# Mutations in a minibinder against ribosomal protein uS7

The target was bacterial uS7, a protein of the small ribosomal subunit.

Target sequence: MIMVDGKKSVAESVLYGALDIIDGKGKGDPVEVMEQALDNVSPMVEVKSRRVGGATYQVPIEVRPVRRQALAMRWLIDASRNRGEKSMVAKLAAELMDASESRGSAVKKREDTHRMAEANKAFAHFRW

Starting sequence of the 94-residue helical binder: ESEEERRERTLRGLDPEVVRRFERGYRRLAREAEREFRRIARVESPEEAERQMEELQHYTRRNLRRLRAPLFVEVLRIEMSPEENAERARRLRQ

This is the structural model for those sequences.
């Protein structure tokens, strides 16, 4: 029903509907899939790696501007709209899953913008 | 065109309060994590340092999720608007 109050309600239904589709695919925690997709498209913070007891840990050490995060979200939504699935919910779910595995048009948009930059540095520590 | 003008266009249409809450929360989380990271670096026991790093990592991950979700909903809200979709499509072609 498009007369349900507010575009916010529609946006919430699209996001959580996409997470429900991801949940049904058995790809693990759908929120983790979304977070990984966002990290792959535009990392939220630059993190410092530290080895402790032979394990590597990530912590935020710098603040990234909200604008980069919003841009990554816009790239994911735009990539979703260009997909062939039958609904926006299905399109977003598919794009999030692809982006979480470093595939899809949103990741390609990021790569085209930031090609070769720092590919073998800090980010490599977080992608094993 | 300036970097600041480009940043403003990227955030156009977003509720300023959602943006401010994200910015404040993100900045607070990053400072807190940096302080804890530096403190843990001085813990002498490797086993204790590992435990505390795991706790810090869990804490920061949980709080980042809490900051991102409202922003993502807000960006979706704007992108689902017909007027905002048309405006955004023109900007992306540049």
């Amino acid at each position: 029903m498009i007369m349900v109050d507010g575009k916010k309600s529609v946006a919430e239904s699209v996001l959580y509907g996409a997470l429900d589709i991801i949940d049904g695919k058995g790809k693990g925690d759908p929120v983790e899939v979304m977070e990984q997709a966002l990290d792959n498209v535009s990392p939220m913070v630059e993190v410092k790696s530290r080895r402790v007891g032979g394990a590597t840990y990530q912590v935020p050490i710098e603040v990234r501007p909200v604008r980069r995060q919003a841009l990554a979200m816009r790239w994911l939504i735009d990539a979703s709209r260009n997909r062939g699935e039958k609904s926006m919910v299905a399109k977003l779910a598919a794009e999030l899953m692809d982006a979480s595995e470093s595939r899809g048009s949103a990741v390609k948009k990021r790569e085209d913008t930031h090609r070769m930059a720092e590919a073998n540095k800090a980010f490599a520590h977080f992608r094993w | 065109e300036s970097e600041e003008e480009r940043r403003e266009r990227t955030l156009r249409g977003l509720d300023p309060e959602v943006v401010r809450r994200f910015e404040r929360g993100y900045r607070r989380l990053a400072r807190e994590a940096e302080r804890e990271f530096r403190r843990i670096a001085r813990v002498e026991s490797p086993e204790e340092a590992e435990r505390q790093m795991e706790e810090l990592q869990h804490y920061t991950r949980r709080n980042l999720r809490r900051l991102r979700a409202p922003l993502f909903v807000e960006v979706l809200r704007i992108e689902m608007s017909p007027e905002e979709n048309a405006e955004r499509a023109r900007r992306l072609r540049q």

The site was mostly helical. Target residues L15, M34, L38, M73 and I77 formed a nonpolar patch, which continued toward V10, V14 and M88. Around it lay the target's acidic E32, E35 and D39 and its basic R67, R74 and R81.

All structures and changes in binding came from computation, and none was measured in the laboratory. Each variant was made from the best design so far, called the parent, and its mutations were carried forward only if predicted binding improved.

## T to S at position 10 and V to S at position 73

In binder helix 1, T10 touched target L71 and made a backbone hydrogen bond to target R74, while V73 in helix 3 lay against target E12. With the two serines, predicted binding deteriorated relative to the parent. The variant could not be placed reliably on the target. Lost packing or less stable helices may have been responsible, but neither mutation was tested alone.

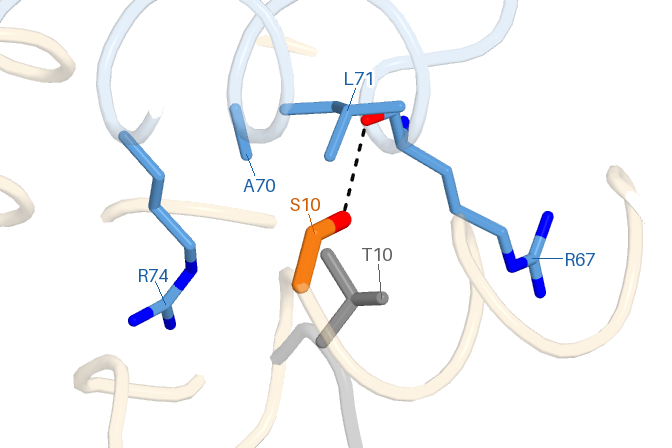
T to S at position 10, with the old side chain gray, the new one orange, and target R67, A70, L71 and R74 blue. Here and below, any dashes link polar atoms that lie close in one sampled model; only those that persist from model to model count as bonds in the text.

## Q to I at position 57

Binder Q57, in helix 3, rested against target Y57. Following the mutation, the target was expected to be bound about as well as by the parent. Isoleucine met the same tyrosine, which suggested that this contact did not require an amide.

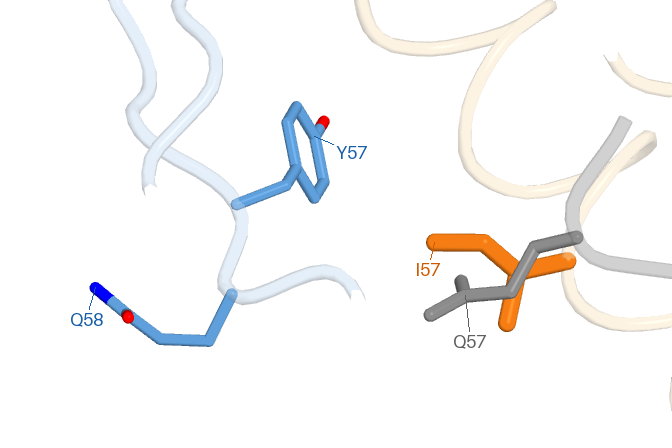
Q to I at position 57, beside target Y57 and Q58.

## R to L at position 68

Binder R68, in helix 3, touched target E35 and L38, formed salt bridges with target E35 and D39, and hydrogen-bonded to target Q69. According to the prediction, the leucine variant bound much as the parent did. Leucine lay against target L38 and M44, so nonpolar packing may have offset the lost polar bonds.

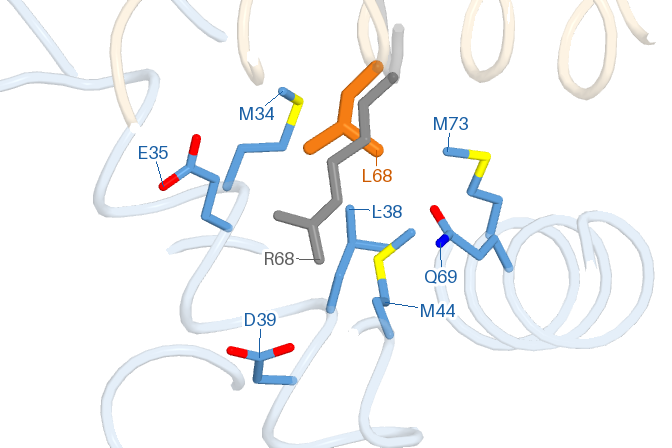
R to L at position 68, among target E35, L38, D39, M44 and Q69.

## L to W at position 11 and F to G at position 72

Binder L11, in helix 1, touched target R67, and F72, in helix 3, sat among target L15, M34, L38, M73, I77 and L96. Applied to this binder, the pair was predicted to be highly detrimental. No dependable model of the complex emerged. Removing the ring probably left the nonpolar patch unfilled, although the bulky tryptophan could also have contributed.

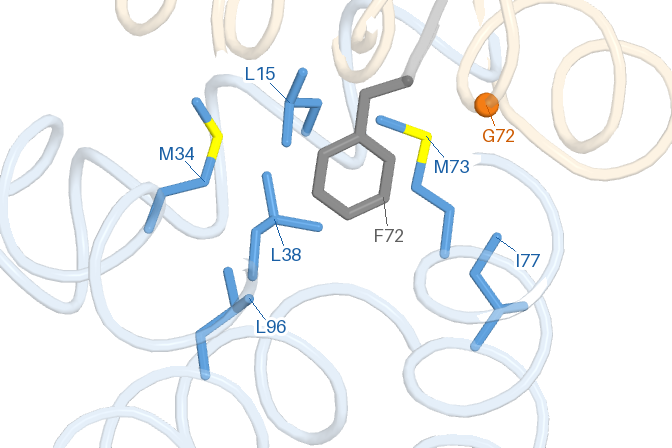
F to G at position 72, overlaid on the parent's pose, with target L15, M34, L38, M73, I77 and L96.

## F to M at position 72

Here only binder F72, the ring on the target's nonpolar patch, was changed. With methionine, computed binding fell below the parent's, and the binder's placement became uncertain. Hydrophobicity alone was apparently insufficient: a flexible chain may not fill the space as a broad, rigid ring does.

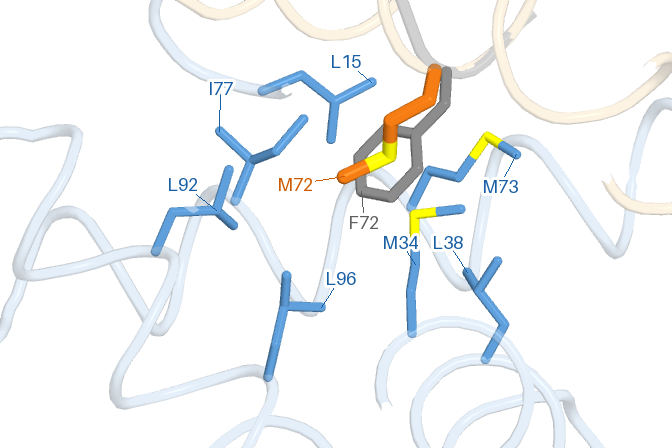
F to M at position 72, among target L15, M34, L38, M73 and I77.

## L to W at position 76

One helical turn further on, binder L76 contacted target A11, L15, I77 and L92. Following the mutation, the target was expected to be bound worse than by the parent. The model gave no trustworthy arrangement, but tryptophan was plausibly too large for the space leucine had occupied.

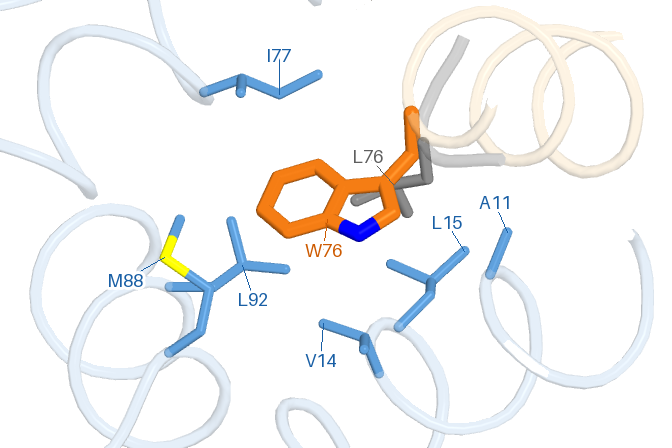
L to W at position 76, with target A11, V14, L15, I77, M88 and L92.

## M to P at position 53 and M to D at position 80

Binder M53, in helix 3, touched target Y57, and M80, in the following loop, touched target V10 and V14. According to the prediction, this variant bound worse than the parent. Its contacts could not be assigned with confidence. Proline may have disrupted the helix, aspartate may have put a charge against nonpolar valines, or both.

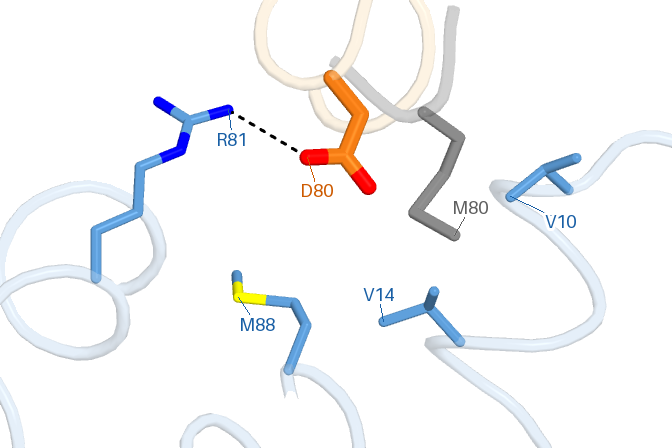
M to D at position 80, near target V10, V14, R81 and M88.

## R to G at position 65 and R to Q at position 68

Binder R65, in helix 3, lay against target V31, E32 and E35, forming a salt bridge with E32. Binder R68 paired with target E35 and D39 and also met L38 and Q69. Together, the mutations were predicted to be highly beneficial, and the variant became the parent.

The binder shifted on the target. Its G65 only grazed target V31, M34 and E35, while Q68 fitted against target L38, Q69 and M73 and kept the hydrogen bond to Q69. The salt bridges of both arginines were gone. Smaller side chains may have let the helix settle better, though neither mutation could be credited alone.

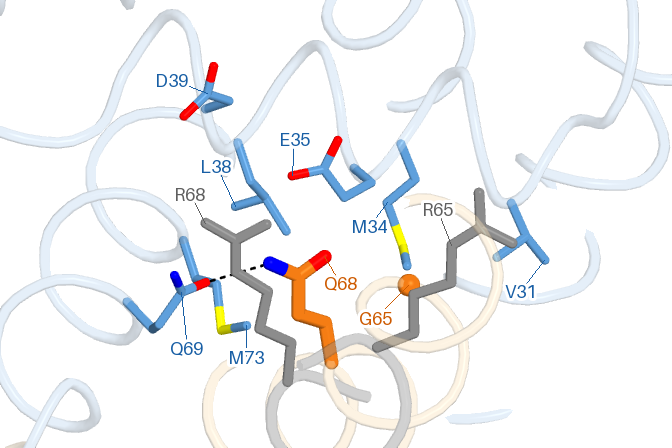
R to G at position 65 and R to Q at position 68, facing target V31, M34, E35, L38, D39, Q69 and M73.

## R to H at position 6 and R to K at position 61

Binder R6, in helix 1, paired with target D78 but lay near the like charges of target R74 and R81. Binder R61, in helix 3, touched target E32 and paired with E35. With both mutations, predicted binding held steady. H6 made no lasting contact, while K61 kept the salt bridge and hydrogen-bonded to target Q36. At position 6, the losses of attraction and repulsion may have cancelled.

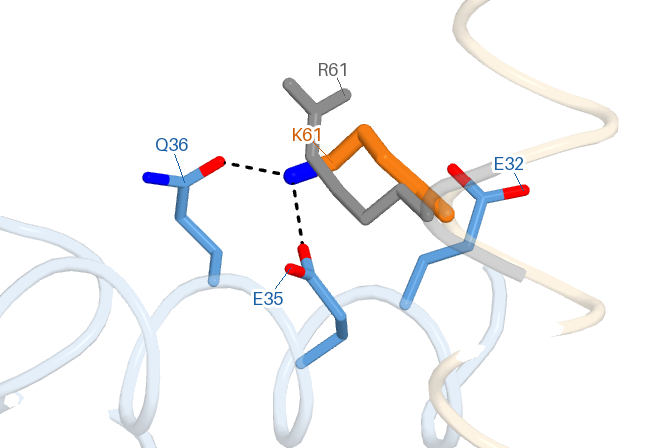
R to K at position 61, beside target E32, E35 and Q36.

## Y to L at position 26

Binder Y26, in helix 2, leaned on target P65. Following the mutation, the target was expected to be bound about as well as before. Leucine scarcely reached the proline, suggesting that this contact contributed little.

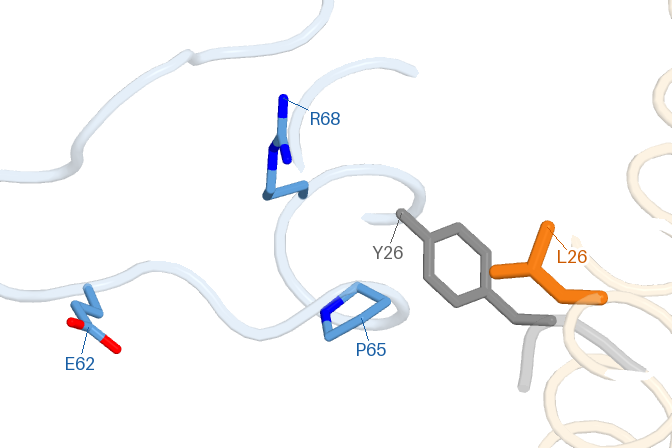
Y to L at position 26, near target E62, P65 and R68.

## E to Q at position 23

Binder E23, also in helix 2, formed a salt bridge with target R64 and touched target V66. According to the prediction, the glutamine variant bound about as well as the parent. It kept the valine contact without the salt bridge, so the charge appeared dispensable.

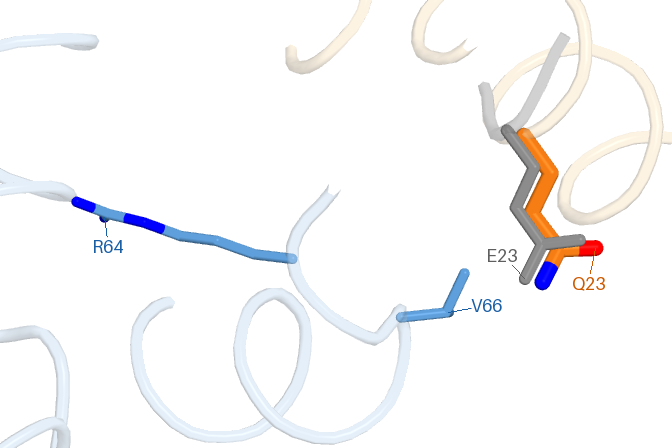
E to Q at position 23, with target R64 and V66.

## R to E at position 88

Binder R88, in helix 4, touched target V10. Applied to this binder, the charge reversal was predicted to be beneficial, and the variant became the parent. Glutamate lay against target V14 and M88 and hydrogen-bonded to the backbone of M88. Nearby, binder R91 gained contacts with target K86 and S87. A carboxylate can accept a hydrogen bond from a backbone amide, as arginine's side chain cannot, and this probably helped anchor helix 4.

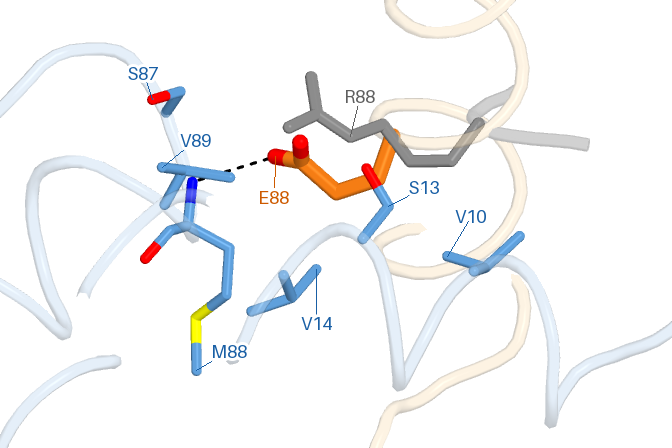
R to E at position 88, among target V10, V14, S87 and M88.

## H to R at position 58 and Q to R at position 68

In binder helix 3, H58 hydrogen-bonded to target E32, and Q68 contacted target L38, Q69 and M73. With the two arginines, modelled binding deteriorated. R58 found no stable partner, while R68 kept glutamine's contacts and regained salt bridges to target E35 and D39. Those bridges apparently did not repay the lost hydrogen bond or the added bulk.

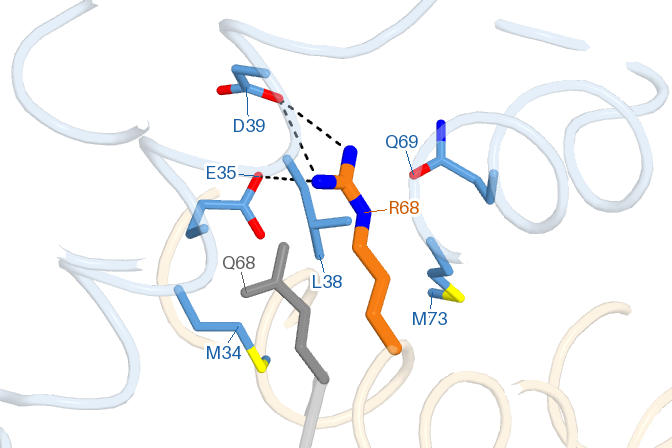
Q to R at position 68, with target E35, L38, D39, Q69 and M73.

## Q to N at position 68 and E to D at position 79

Binder Q68 hydrogen-bonded to target Q69, while E79, at the end of helix 3, touched target R74 and I77 and made a backbone hydrogen bond to R81. After both were shortened, the target was expected to be bound worse than by the parent.

Both residues kept their partners. N68 added a hydrogen bond to target E35, and D79 a salt bridge to target R81, so the local contacts did not explain the result. Losses elsewhere may have mattered: binder R61 no longer paired with target E35, and binder A69 left target Y16.

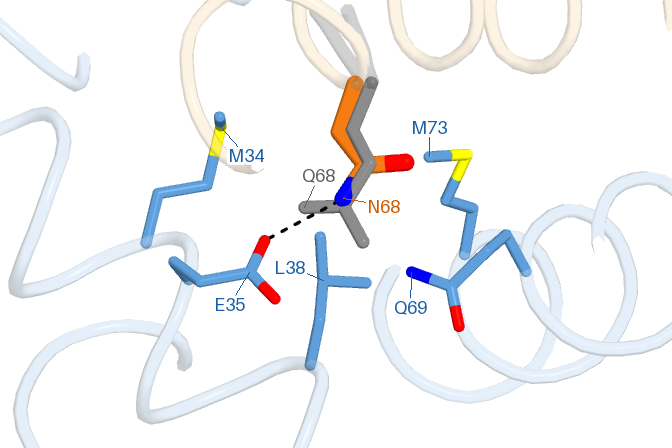
Q to N at position 68, with the parent overlaid on the variant's pose, beside target E35, L38, Q69 and M73.

## M to F at position 53 and N to F at position 85

Binder M53 had no persistent contact in this parent, and N85, in helix 4, touched target K7 and V10. According to the prediction, the variant bound much like the parent. F53 stayed unengaged and F85 met the same neighbours, so neither ring seemed to find a pocket.

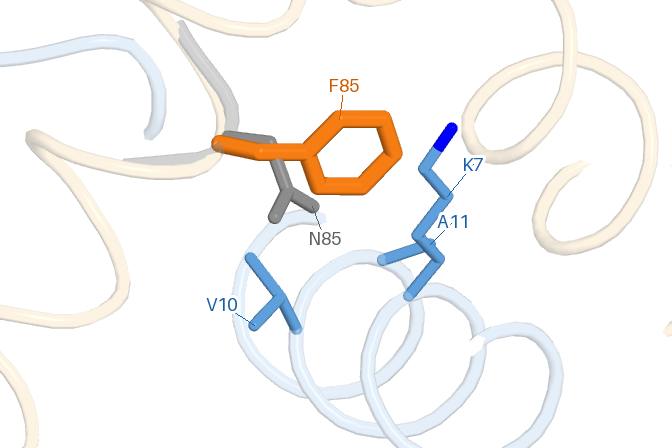
N to F at position 85, near target K7, V10 and A11.

## G to N at position 65 and E to H at position 88

Binder G65 skimmed target V31, M34 and E35, and binder E88 held the backbone of target M88. Applied together, the mutations were predicted to be highly detrimental. N65 pressed against target V31 and E35. H88 touched target V10, S13 and V14, exchanging the backbone hydrogen bond for one to S13. Crowding at position 65 and loss of the anchor at 88 were both plausible causes.

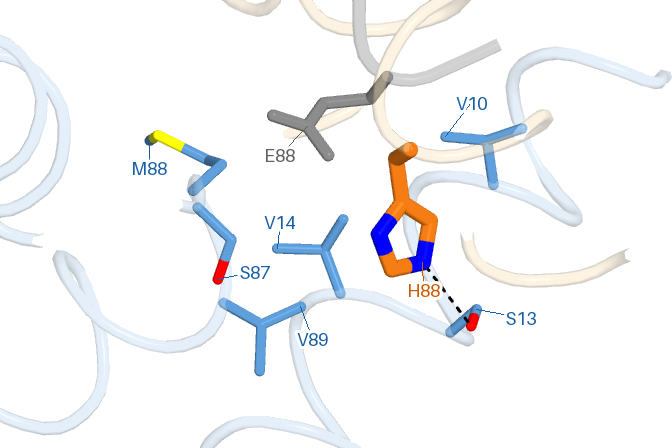
E to H at position 88, with target V10, S13, V14 and M88.

## E to D at position 8 and E to L at position 88

Binder E8, in helix 1, paired with target R67, while E88 contacted target V14 and M88. With these mutations, predicted binding deteriorated relative to the parent. D8 kept its salt bridge, whereas L88 touched target V10 and M88 without the backbone hydrogen bond. That loss was the likelier cause, although it was not isolated.

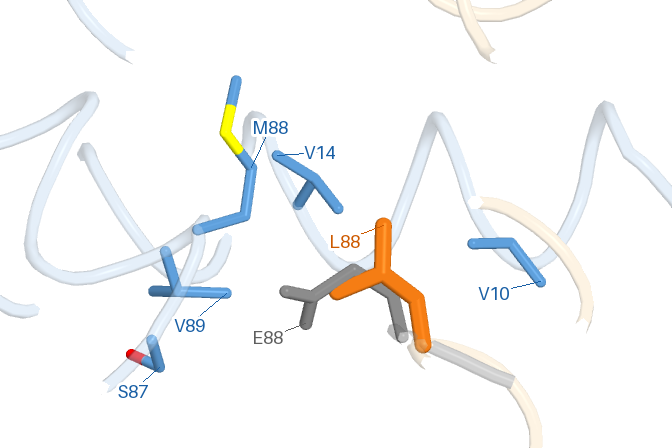
E to L at position 88, beside target V10, V14 and M88.

## R to H at position 61

Binder R61 touched target E32 and formed a salt bridge with target E35. Following the mutation, the target was expected to be bound about as well as by the parent. Histidine touched and hydrogen-bonded to target E35, apparently an adequate substitute for the charge pair.

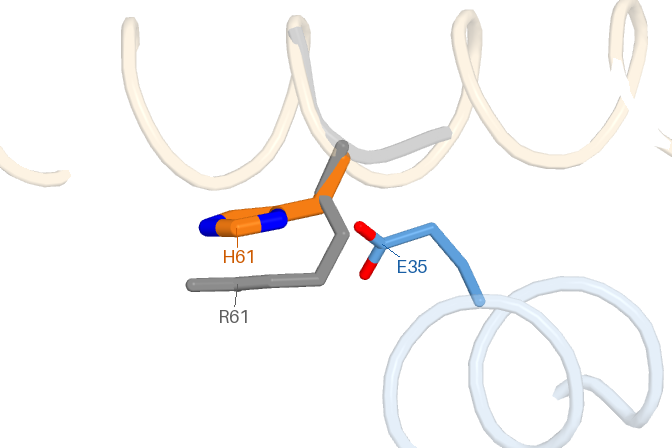
R to H at position 61, with the parent overlaid on the variant's pose, next to target E35.

## The resulting design and the target's preferences

The best design carried R to G at position 65, R to Q at position 68 and R to E at position 88. It was predicted to bind far better than the start, and its interface was modelled with confidence.

Final sequence: ESEEERRERTLRGLDPEVVRRFERGYRRLAREAEREFRRIARVESPEEAERQMEELQHYTRRNLGRLQAPLFVEVLRIEMSPEENAEEARRLRQ

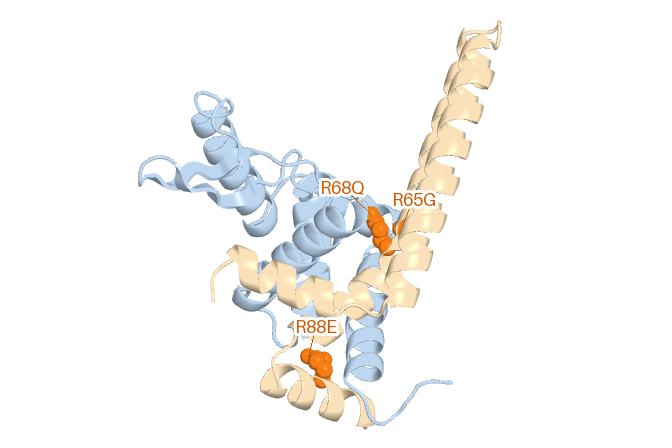
The whole final complex, with the target pale blue, the binder pale orange, and side chains that differ from the start as orange spheres.

The predictions favored a closely fitted nonpolar core on binder helix 3, with the aromatic F72 against target L15, M34, L38, M73 and I77, and the medium-sized L76 beside it. Methionine at 72 and tryptophan at 76 were each disfavored. Support for keeping binder V73 and M80 was weaker, since it came only from paired mutations.

On one side of this core, the predictions favored a tiny G65 together with a neutral Q68, even though arginines there could pair with the target's acids. On the other, they favored E88, which could hydrogen-bond to the backbone of target M88. Binder positions 23, 26, 57 and 61 tolerated the substitutions tried. Overall, the predictions argued against reshaping the core, enlarging position 65, giving up the backbone hydrogen bond at 88, or adding salt bridges at the expense of fit.